Side chains at the interface of a minibinder and an mRNA interferase

The starting design was a helical minibinder of 67 residues, modelled against an mRNA interferase from Bacillota. Its structures were computed, and every effect on binding described here comes from a calculation on the interface rather than from an experiment.

Target sequence: MKEFIYRKGDVFLADLGIPHGSEQGGRRPVVIIQNDDGCVYSPTVTMVPMTTAIKKPFQKSHYILRYSDCIRYRSMVEAEQIQTIDKDRIIRRIGHLDPRDISGIEEAMRNHFGFDIPDCIEAP

Starting binder sequence: SKNVREFRRIIKRMEPLFEAFLAGKKDVKGLRKVKRELRALRKKSKGNPRLFALVTKFIKHAKALVS

The two are predicted to dock like this:
């Protein structure tokens, strides 16, 4: 089994298997969000999958990637598809994102998590 | 309400844990504690459907970060 070094913003080919519900599945590129740097030997890695099936491109939890050597087709990440997967699902390294893409994905994740809670949750 | 205030306090503690996660410093114990607190709060929030839904959403968020 190949041992990779995982850094935030790295793009890897991964096998996500059979999707459950609205989850993305199959073999596809994924963007590494976090590999616990204090536990480089962790069996898992957290990522968001990439898709070329561009739906709702202006949704705040979505981010269109910049073209680069590793991003040759119009591609999007959906922050709501964030997943922690076993490193055994990682097939090979494809490349590394521009820092602006990394920042954009982080902003999409902040929008997805939604820590700015609306005032209107007080009970009827 | 008391339960809404508790929810806001929990989320206020969760947000810096999420930012630390993005910065590559995952606090598994802290995230698991938040998840437990949200589960206990969900039981108390059955009478407030908006709060129940939000608490349920943030339990799922915490799970995504600690796997």
């Amino acid at each position: 089994m190949k041992e990779f070094i995982y850094r935030k913003g790295d793009v890897f080919l991964a096998d996500l298997g059979i999707p459950h519900g609205s989850e993305q599945g199959g073999r596809r590129p994924v963007v590494i969000i976090q590999n616990d740097d204090g536990c480089v030997y962790s069996p898992t890695v957290t990522m968001v999958p990439m898709t070329t099936a561009i739906k709702k491109p202006f949704q705040k939890s979505h981010y269109i990637l910049r073209y680069s050597d590793c991003i040759r087709y119009r591609s999007m990440v959906e922050a709501e598809q964030i997943q922690t997967i076993d490193k055994d699902r990682i097939i090979r390294r494809i490349g590394h994102l521009d820092p602006r893409d990394i920042s954009g994905i982080e902003e999409a994740m902040r929008n997805h998590f939604g820590f700015d809670i609306p005032d209107c949750i007080e009970a009827p | 309400s008391k339960n809404v205030r508790e929810f806001r306090r929990i989320i206020k503690r969760m947000e810096p844990l999420f930012e630390a996660f993005l910065a590559g410093k995952k606090d598994v114990k802290g995230l698991r504690k938040v998840k437990r607190e949200l589960r206990a709060l969900r039981k108390k929030s059955k009478g407030n459907p908006r709060l129940f839904a939000l608490v349920t959403k943030f339990i799922k968020h915490a799970k995504a970060l600690v796997s």

The binder's first and third helices lay against the target's C-terminal helix and the loop that follows it, meeting the target's Met109, Phe113, Phe115, Ile117 and Ile121. The far end of the first helix reached toward the target's Ile33, Gln34 and Thr46. Each round mutated the current lead, initially this design, and was judged against it.

Round 1 tried N48Q+L65Y. The binder's Asn48 had hydrogen-bonded to the backbone of target Ile121 and touched Ala123, while its Leu65, in the third helix, rested against target Phe113. The variant was predicted to bind far more weakly and was dropped. Tyr65 still met that phenylalanine, but Gln48 held no lasting contact. The longer amide may have overshot its backbone partner, or the tyrosine may have been too bulky.

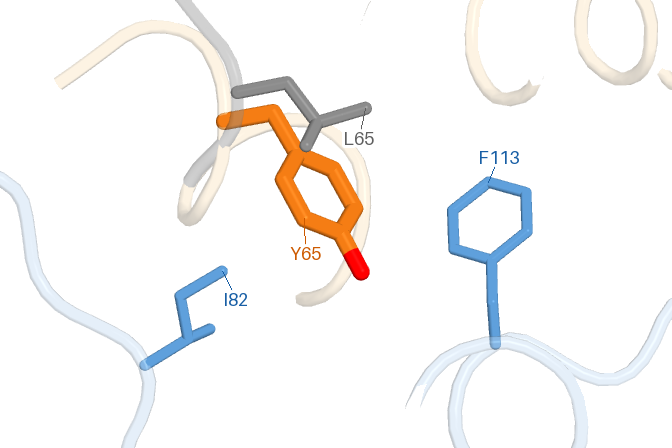
L65Y beside target Ile82 and Phe113, with the old side chain gray, the new one orange and target residues blue. Each close-up shows one of several predicted models, with close polar atoms joined by dashes; only those that persist from model to model count as bonds in the text.

In round 2 the mutations were I11L+K26Y. Binder Ile11, in the first helix, sat against target Phe115 and Ile117, and Lys26, in the following loop, lay against target Asp36. The predicted effect was positive, and the pair entered the current lead. Leu11 kept the same partners, Tyr26 only grazed target Gln34, Asp36 and Asp37, and binder Arg8 gained a hydrogen bond to the backbone of target Ile117. Leucine suits a helix better than isoleucine does, but neither mutation could be credited separately.

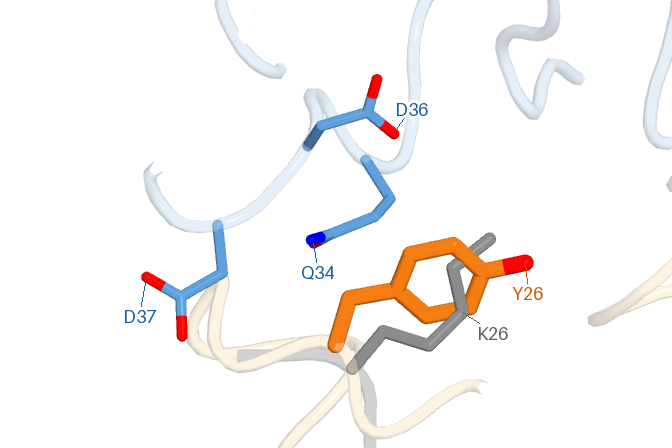
K26Y with target Gln34, Asp36 and Asp37.

Round 3 introduced G24P at a binder loop glycine that lightly brushed target Gln34 and Asp37. It ranked much worse. Pro24 just reached target Asn35, and although binder Ala23 gained a backbone hydrogen bond to that residue, this did not compensate. Glycine can adopt backbone angles forbidden to proline, so the turn probably depended on that freedom.

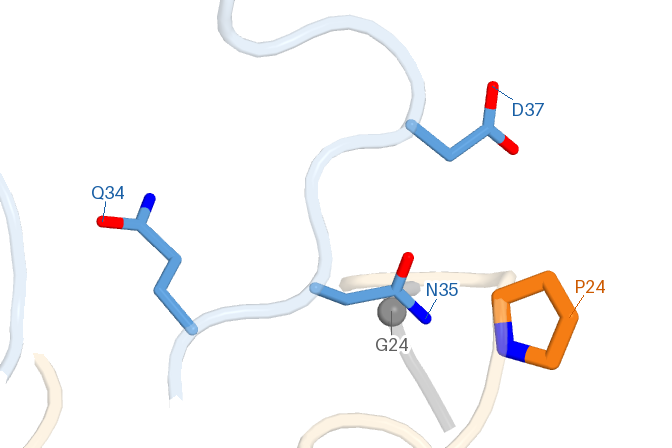
G24P near target Gln34, Asn35 and Asp37.

Round 4 combined E19D+L65Q. The binder's Glu19, in the first helix, formed a salt bridge with target Arg110, and its Leu65 leaned on target Phe113. The predicted effect was strongly negative. The variant could not be placed reliably on the target, so its contacts were unknown. Shortening the acid and putting a polar amide against an aromatic ring were both plausible costs.

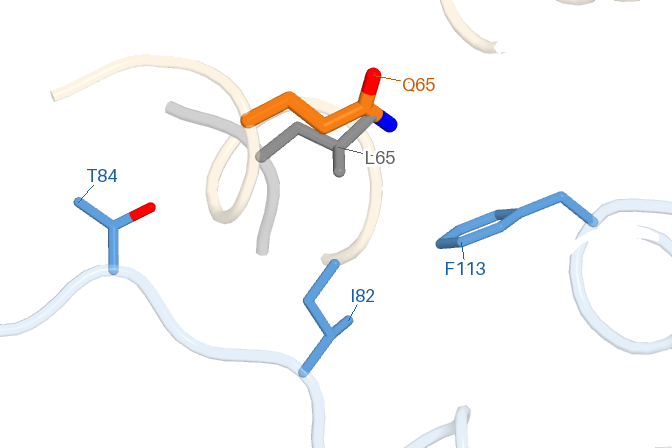
L65Q with target Ile82, Thr84 and Phe113.

Round 5 made L11K+L65V, replacing the binder leucine against target Phe115 and Ile117 and the one against target Phe113. Predicted binding was far weaker. Lys11 kept its neighbors and hydrogen-bonded to the backbone of target Phe115, but Val65 made only glancing contacts. Binder Arg8 also lost its bonds to target Ile117, Pro118 and Asp119. A charge on an oily surface and a side chain too short for its site could each have contributed.

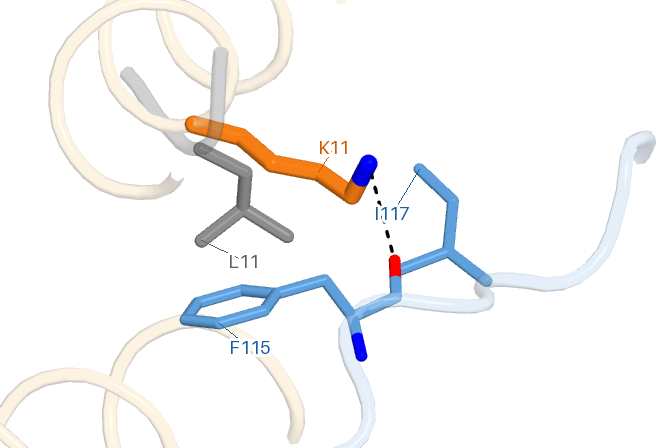
L11K beside target Phe115 and Ile117.

Round 6 tested M14L+Y26R. Binder Met14, in the first helix, contacted target Phe115, while Tyr26 skimmed target Gln34, Asp36 and Asp37. This design ranked worse. Leu14 still touched the phenylalanine and Arg26 formed a salt bridge with target Asp36, yet binder Phe21 lost target Ile33, and binder Ala64 lost its backbone hydrogen bond to target Thr84. A salt bridge at the rim competes with water and may have been worth less than the contacts given up.

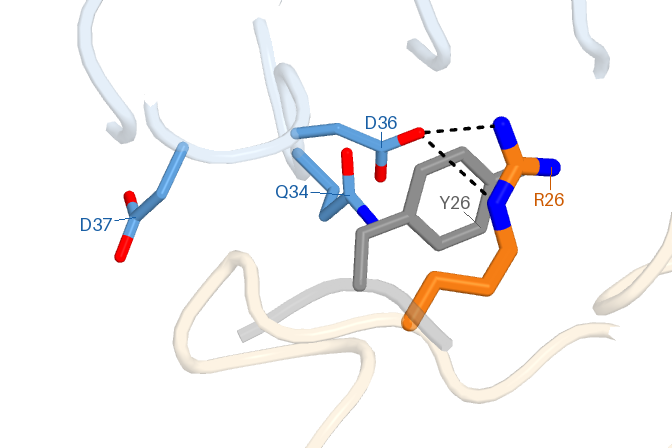
Y26R with target Gln34, Asp36 and Asp37.

Round 7 brought F18Y+H61F. The binder's Phe18, in the first helix, nestled among target Met109, Arg110, Phe113 and Phe115. Its His61, in the third, lay against target His112 and Phe113 and hydrogen-bonded to the latter's backbone. The pair was predicted to bind much more weakly, and no dependable bound arrangement emerged. Tyrosine would bring a hydroxyl into a largely nonpolar site, and phenylalanine cannot make the histidine's hydrogen bond. Either could have been responsible.

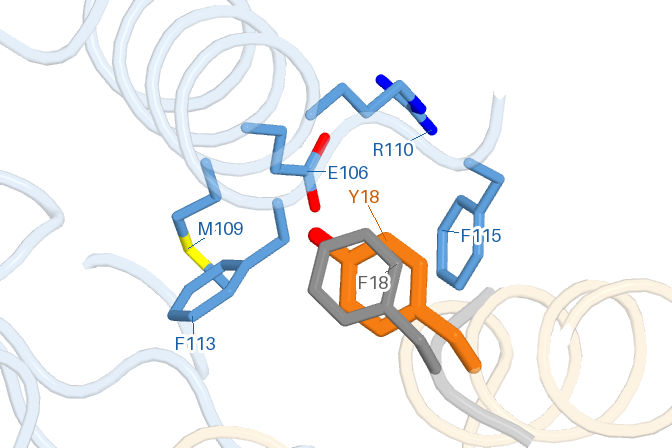
F18Y among target Glu106, Met109, Arg110, Phe113 and Phe115.

Round 8 made the single mutation M14F, where the binder's methionine touched target Phe115. The variant was predicted to bind more tightly and became the current lead. Phe14 had the same partner, so the gain probably came from the quality of the fit. A rigid ring offers a broad face to an aromatic neighbor and loses less freedom on binding than a flexible methionine.

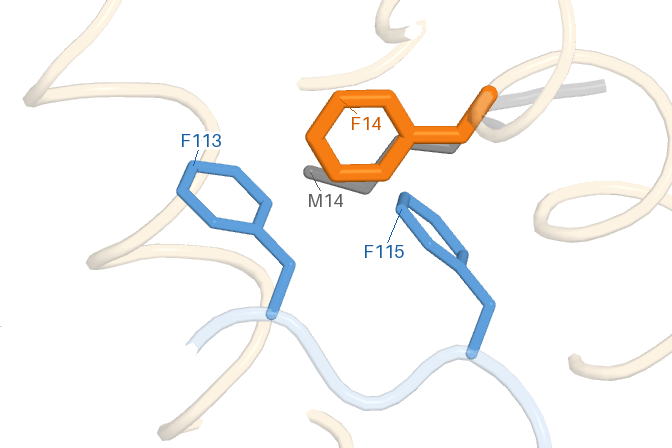
M14F with target Phe113 and Phe115.

In round 9, E15Y+F21Q changed the binder's first helix, where Glu15 lay against target Phe115 and Phe21 covered target Ile33, Gln34 and Thr46. The predicted effect was negative. Tyr15 stayed beside the phenylalanine, and Gln21 hydrogen-bonded to target Gln34 and Thr46 but left Ile33. Binder Leu11 also lost touch with target Phe115. The new polar bonds may not have repaid the lost nonpolar burial, though the tyrosine could share the blame.

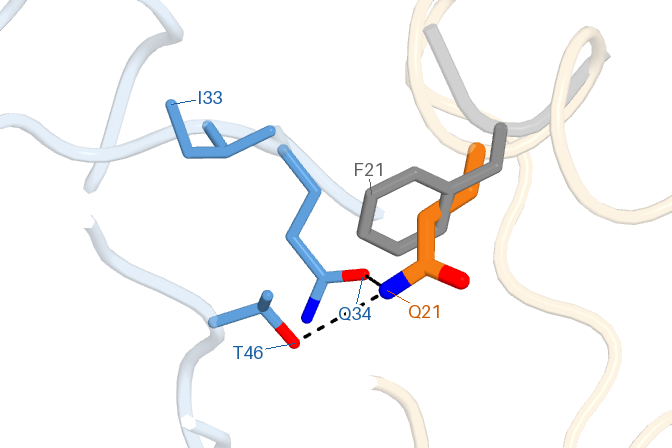
F21Q with target Ile33, Gln34 and Thr46.

Round 10 paired E15A+E19D, shortening the binder glutamates that met target Phe115 and Arg110, respectively. It ranked worse. Ala15 still touched the ring, and Asp19 kept the salt bridge but no longer lay along the arginine, suggesting that length mattered as well as charge. Since E19D here came with a smaller loss and an intact interface, L65Q became the likelier main culprit in round 4.

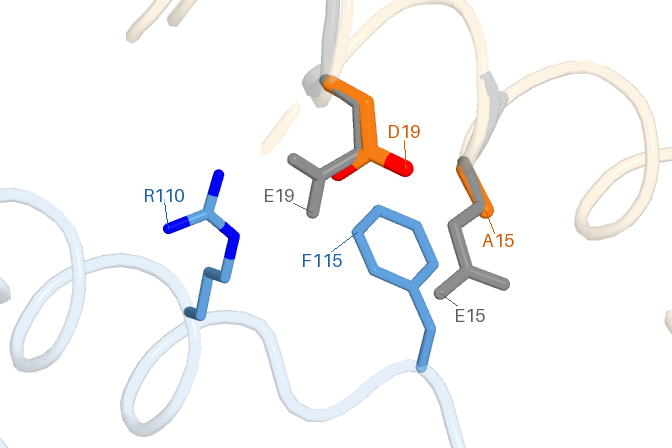
E15A+E19D beside target Arg110 and Phe115.

Round 11 tried L11M+L22I. Binder Leu11 contacted target Phe115 and Ile117. Binder Leu22, late in the first helix, rested on target Glu106, Met109 and Arg110, with its backbone hydrogen-bonded to target Lys8. The model predicted weaker binding. Met11 lost the phenylalanine and Ile22 lost the arginine, although the backbone bond survived. Both replacements were hydrophobic and similar in size to leucine, which pointed to shape as the problem.

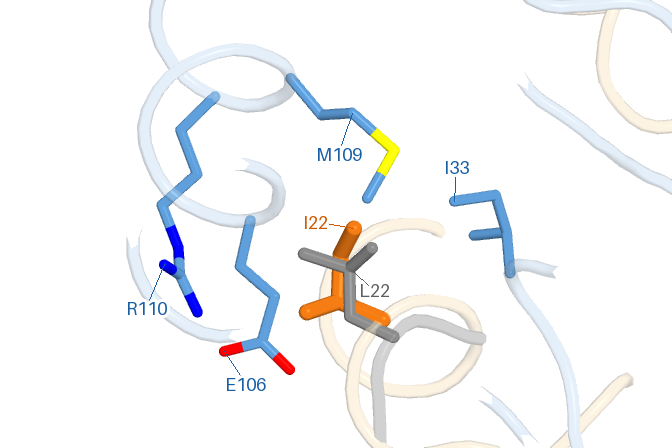
L22I with target Ile33, Glu106, Met109 and Arg110.

Round 12 tested R50K, at a third-helix arginine of the binder that hydrogen-bonded to the backbone of target Cys120. Predicted binding was essentially unchanged, and the current lead kept arginine. Lys50 gave up the hydrogen bond and lay against target Ile121. Apparently another long, positive side chain could serve about equally well.

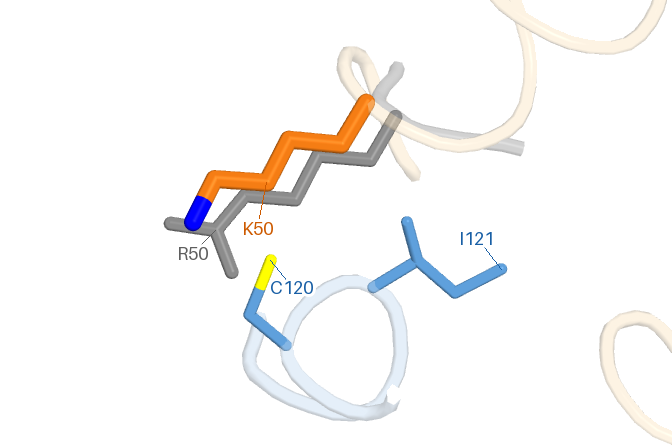
R50K with target Cys120 and Ile121.

Round 13 introduced P16V+I59T, in the binder's first and third helices, at residues with no persistent contact with the target. The design ranked better, and both mutations were carried forward. Neither new residue engaged the target, and binder Glu19 lay less closely against target Arg110, so the contacts did not explain the gain. Replacing a mid-helix proline restores a backbone hydrogen bond donor and may have steadied the helix, but that mutation was not tested alone.

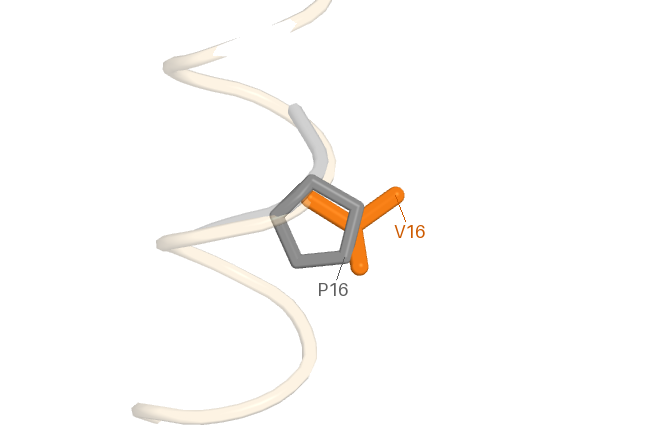
P16V, with no target residue near enough to be drawn.

Round 14 made L11A, at the binder leucine lying against target Phe115 and Ile117. The variant was predicted to bind more weakly. Ala11 scarcely reached either partner, and binder Leu54 lost its contact with target Ile117. As a single mutation, this was good evidence that the site favored a larger side chain, perhaps because leucine also supported its neighbor's fit.

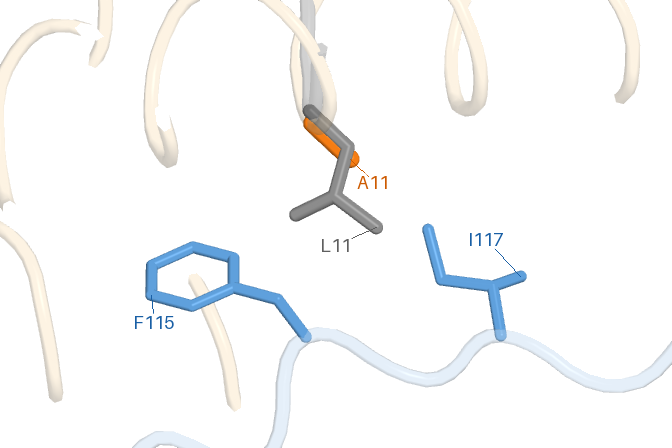
L11A with target Phe115 and Ile117.

Round 15 combined F7G+R50F. Binder Phe7, early in the first helix, touched target Ile121, and binder Arg50 now lay along target Cys120 and Ile121. The predicted effect was negative. Phe50 kept those partners and added target Pro118, but Gly7 lost its hold, and binder Leu11, Leu54 and Phe58 each shed a hydrophobic contact. Removing a ring and placing glycine in a helix may have loosened the whole cluster, although R50F could not be cleared.

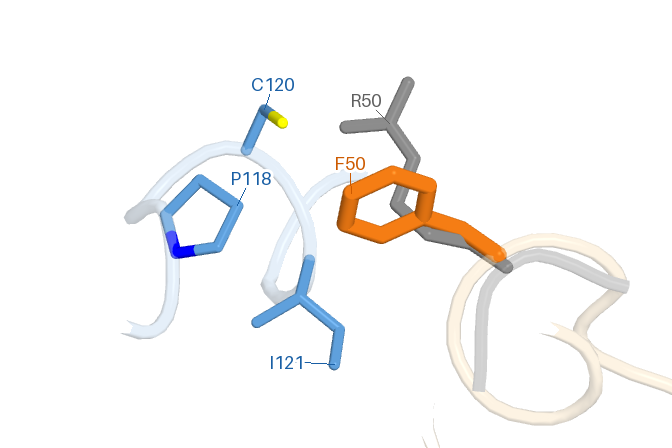
R50F with target Pro118, Cys120 and Ile121.

In round 16, S67A replaced the binder's terminal serine, which was only in faint contact with target Thr44 and Thr84. It ranked about level with the current lead and was not adopted. Ala67 remained at the fringe of target Thr84, so the hydroxyl seemed to contribute little.

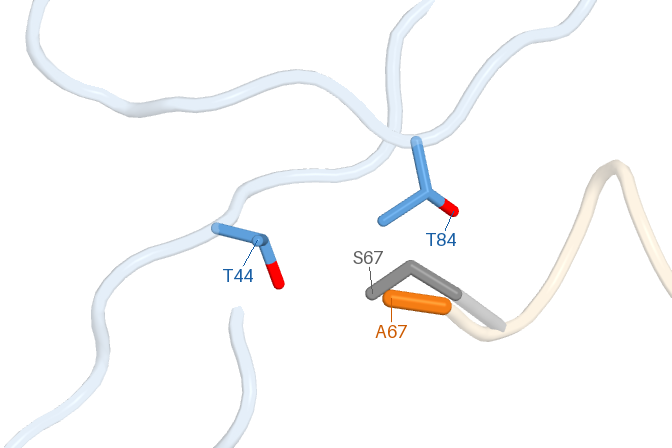
S67A near target Thr44 and Thr84.

Round 17 tested F7W+L65K. Binder Phe7 rested on target Ile121, and binder Leu65 now contacted target Ile82 and Phe113, with a backbone hydrogen bond to Thr84. The pair ranked far worse, and its placement on the target was too uncertain to read. Tryptophan may have crowded its site, and lysine would put a charge among nonpolar groups. Four different replacements of binder Leu65 had now accompanied large predicted losses, though always alongside another mutation.

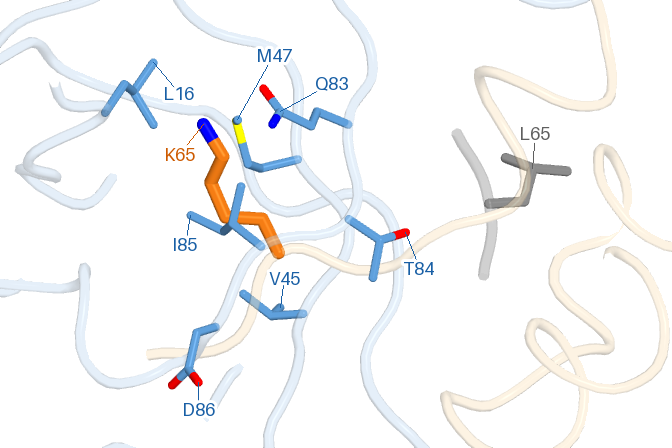
L65K, overlaid on the current lead's pose, with target Val45, Met47, Gln83, Thr84 and Ile85 among the residues drawn.

Round 18 made L11S+R50K. The binder's leucine met target Phe115 and Ile117, and its arginine met target Cys120 and Ile121. Weaker binding was predicted. Both new side chains only brushed those partners, and binder Leu54 again lost target Ile117. Because R50K alone had been neutral and L11A had behaved similarly, the small, polar serine was the more probable cause.

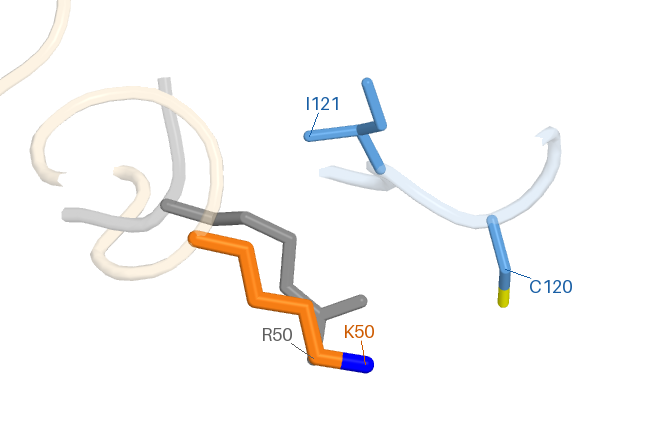
R50K beside target Cys120 and Ile121.

Round 19 tried Y26F+A64Q. Binder Tyr26 by now lay against target Gln34, Asn35 and Asp36. Binder Ala64, near the end of the third helix, touched target Ile82 and bonded through its backbone to Thr84. The predicted effect was neutral, and the current lead stood. Phe26 lost target Asn35, while Gln64 added hydrogen bonds to target His112 and the backbones of Glu80 and Ile82. Those bonds may simply have replaced bonds to water, or the two mutations may have offset each other.

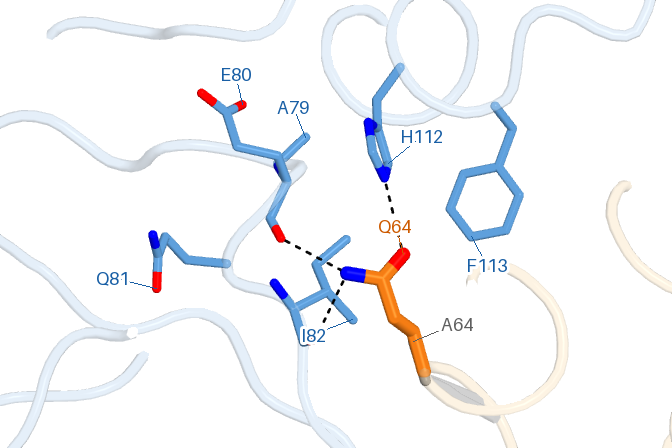
A64Q with target Glu80, Ile82, His112 and Phe113 among the residues drawn.

The best design overall was the one from round 13, carrying I11L+M14F+P16V+K26Y+I59T. It was predicted to bind far more tightly than the starting design, with a confidently modelled interface.

Final binder sequence: SKNVREFRRILKRFEVLFEAFLAGKYDVKGLRKVKRELRALRKKSKGNPRLFALVTKFTKHAKALVS

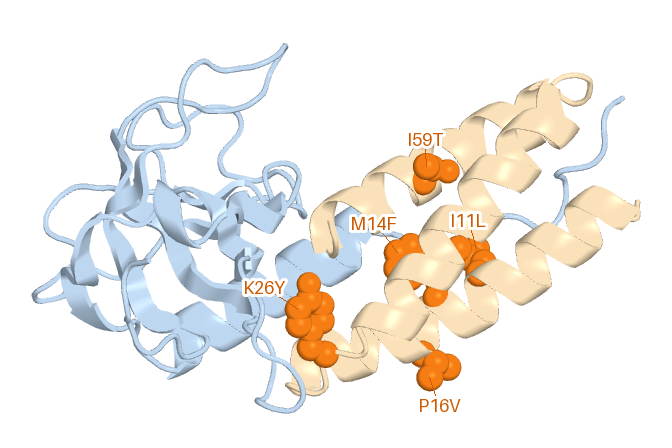
The whole final complex, with the target pale blue, the binder pale orange and the side chains that differ from the start as orange spheres.

The predictions favored a binder that covered the target's Met109, Phe113, Phe115, Ile117 and Ile121 with well-fitted hydrophobic side chains. The clearest preferences on the binder were phenylalanine over methionine at 14 and leucine over alanine at 11. Phe7, Phe18, Phe21, Leu22 and Leu65 also looked worth keeping, on evidence from paired mutations, while binder Leu54 and Phe58 completed the surface but were never varied. The favored polar features were binder Glu19 reaching target Arg110, and binder Asn48 and His61 bonding to the target's backbone. Toward the edges, binder position 26 accommodated an aromatic ring, 50 took arginine or lysine, and 67 took serine or alanine.

The predictions argued against proline in place of binder Gly24, against shrinking the hydrophobic side chains or making them polar or charged, and, tentatively, against proline within the first helix. They gave no reason to trade close nonpolar contact for extra hydrogen bonds or salt bridges at the rim.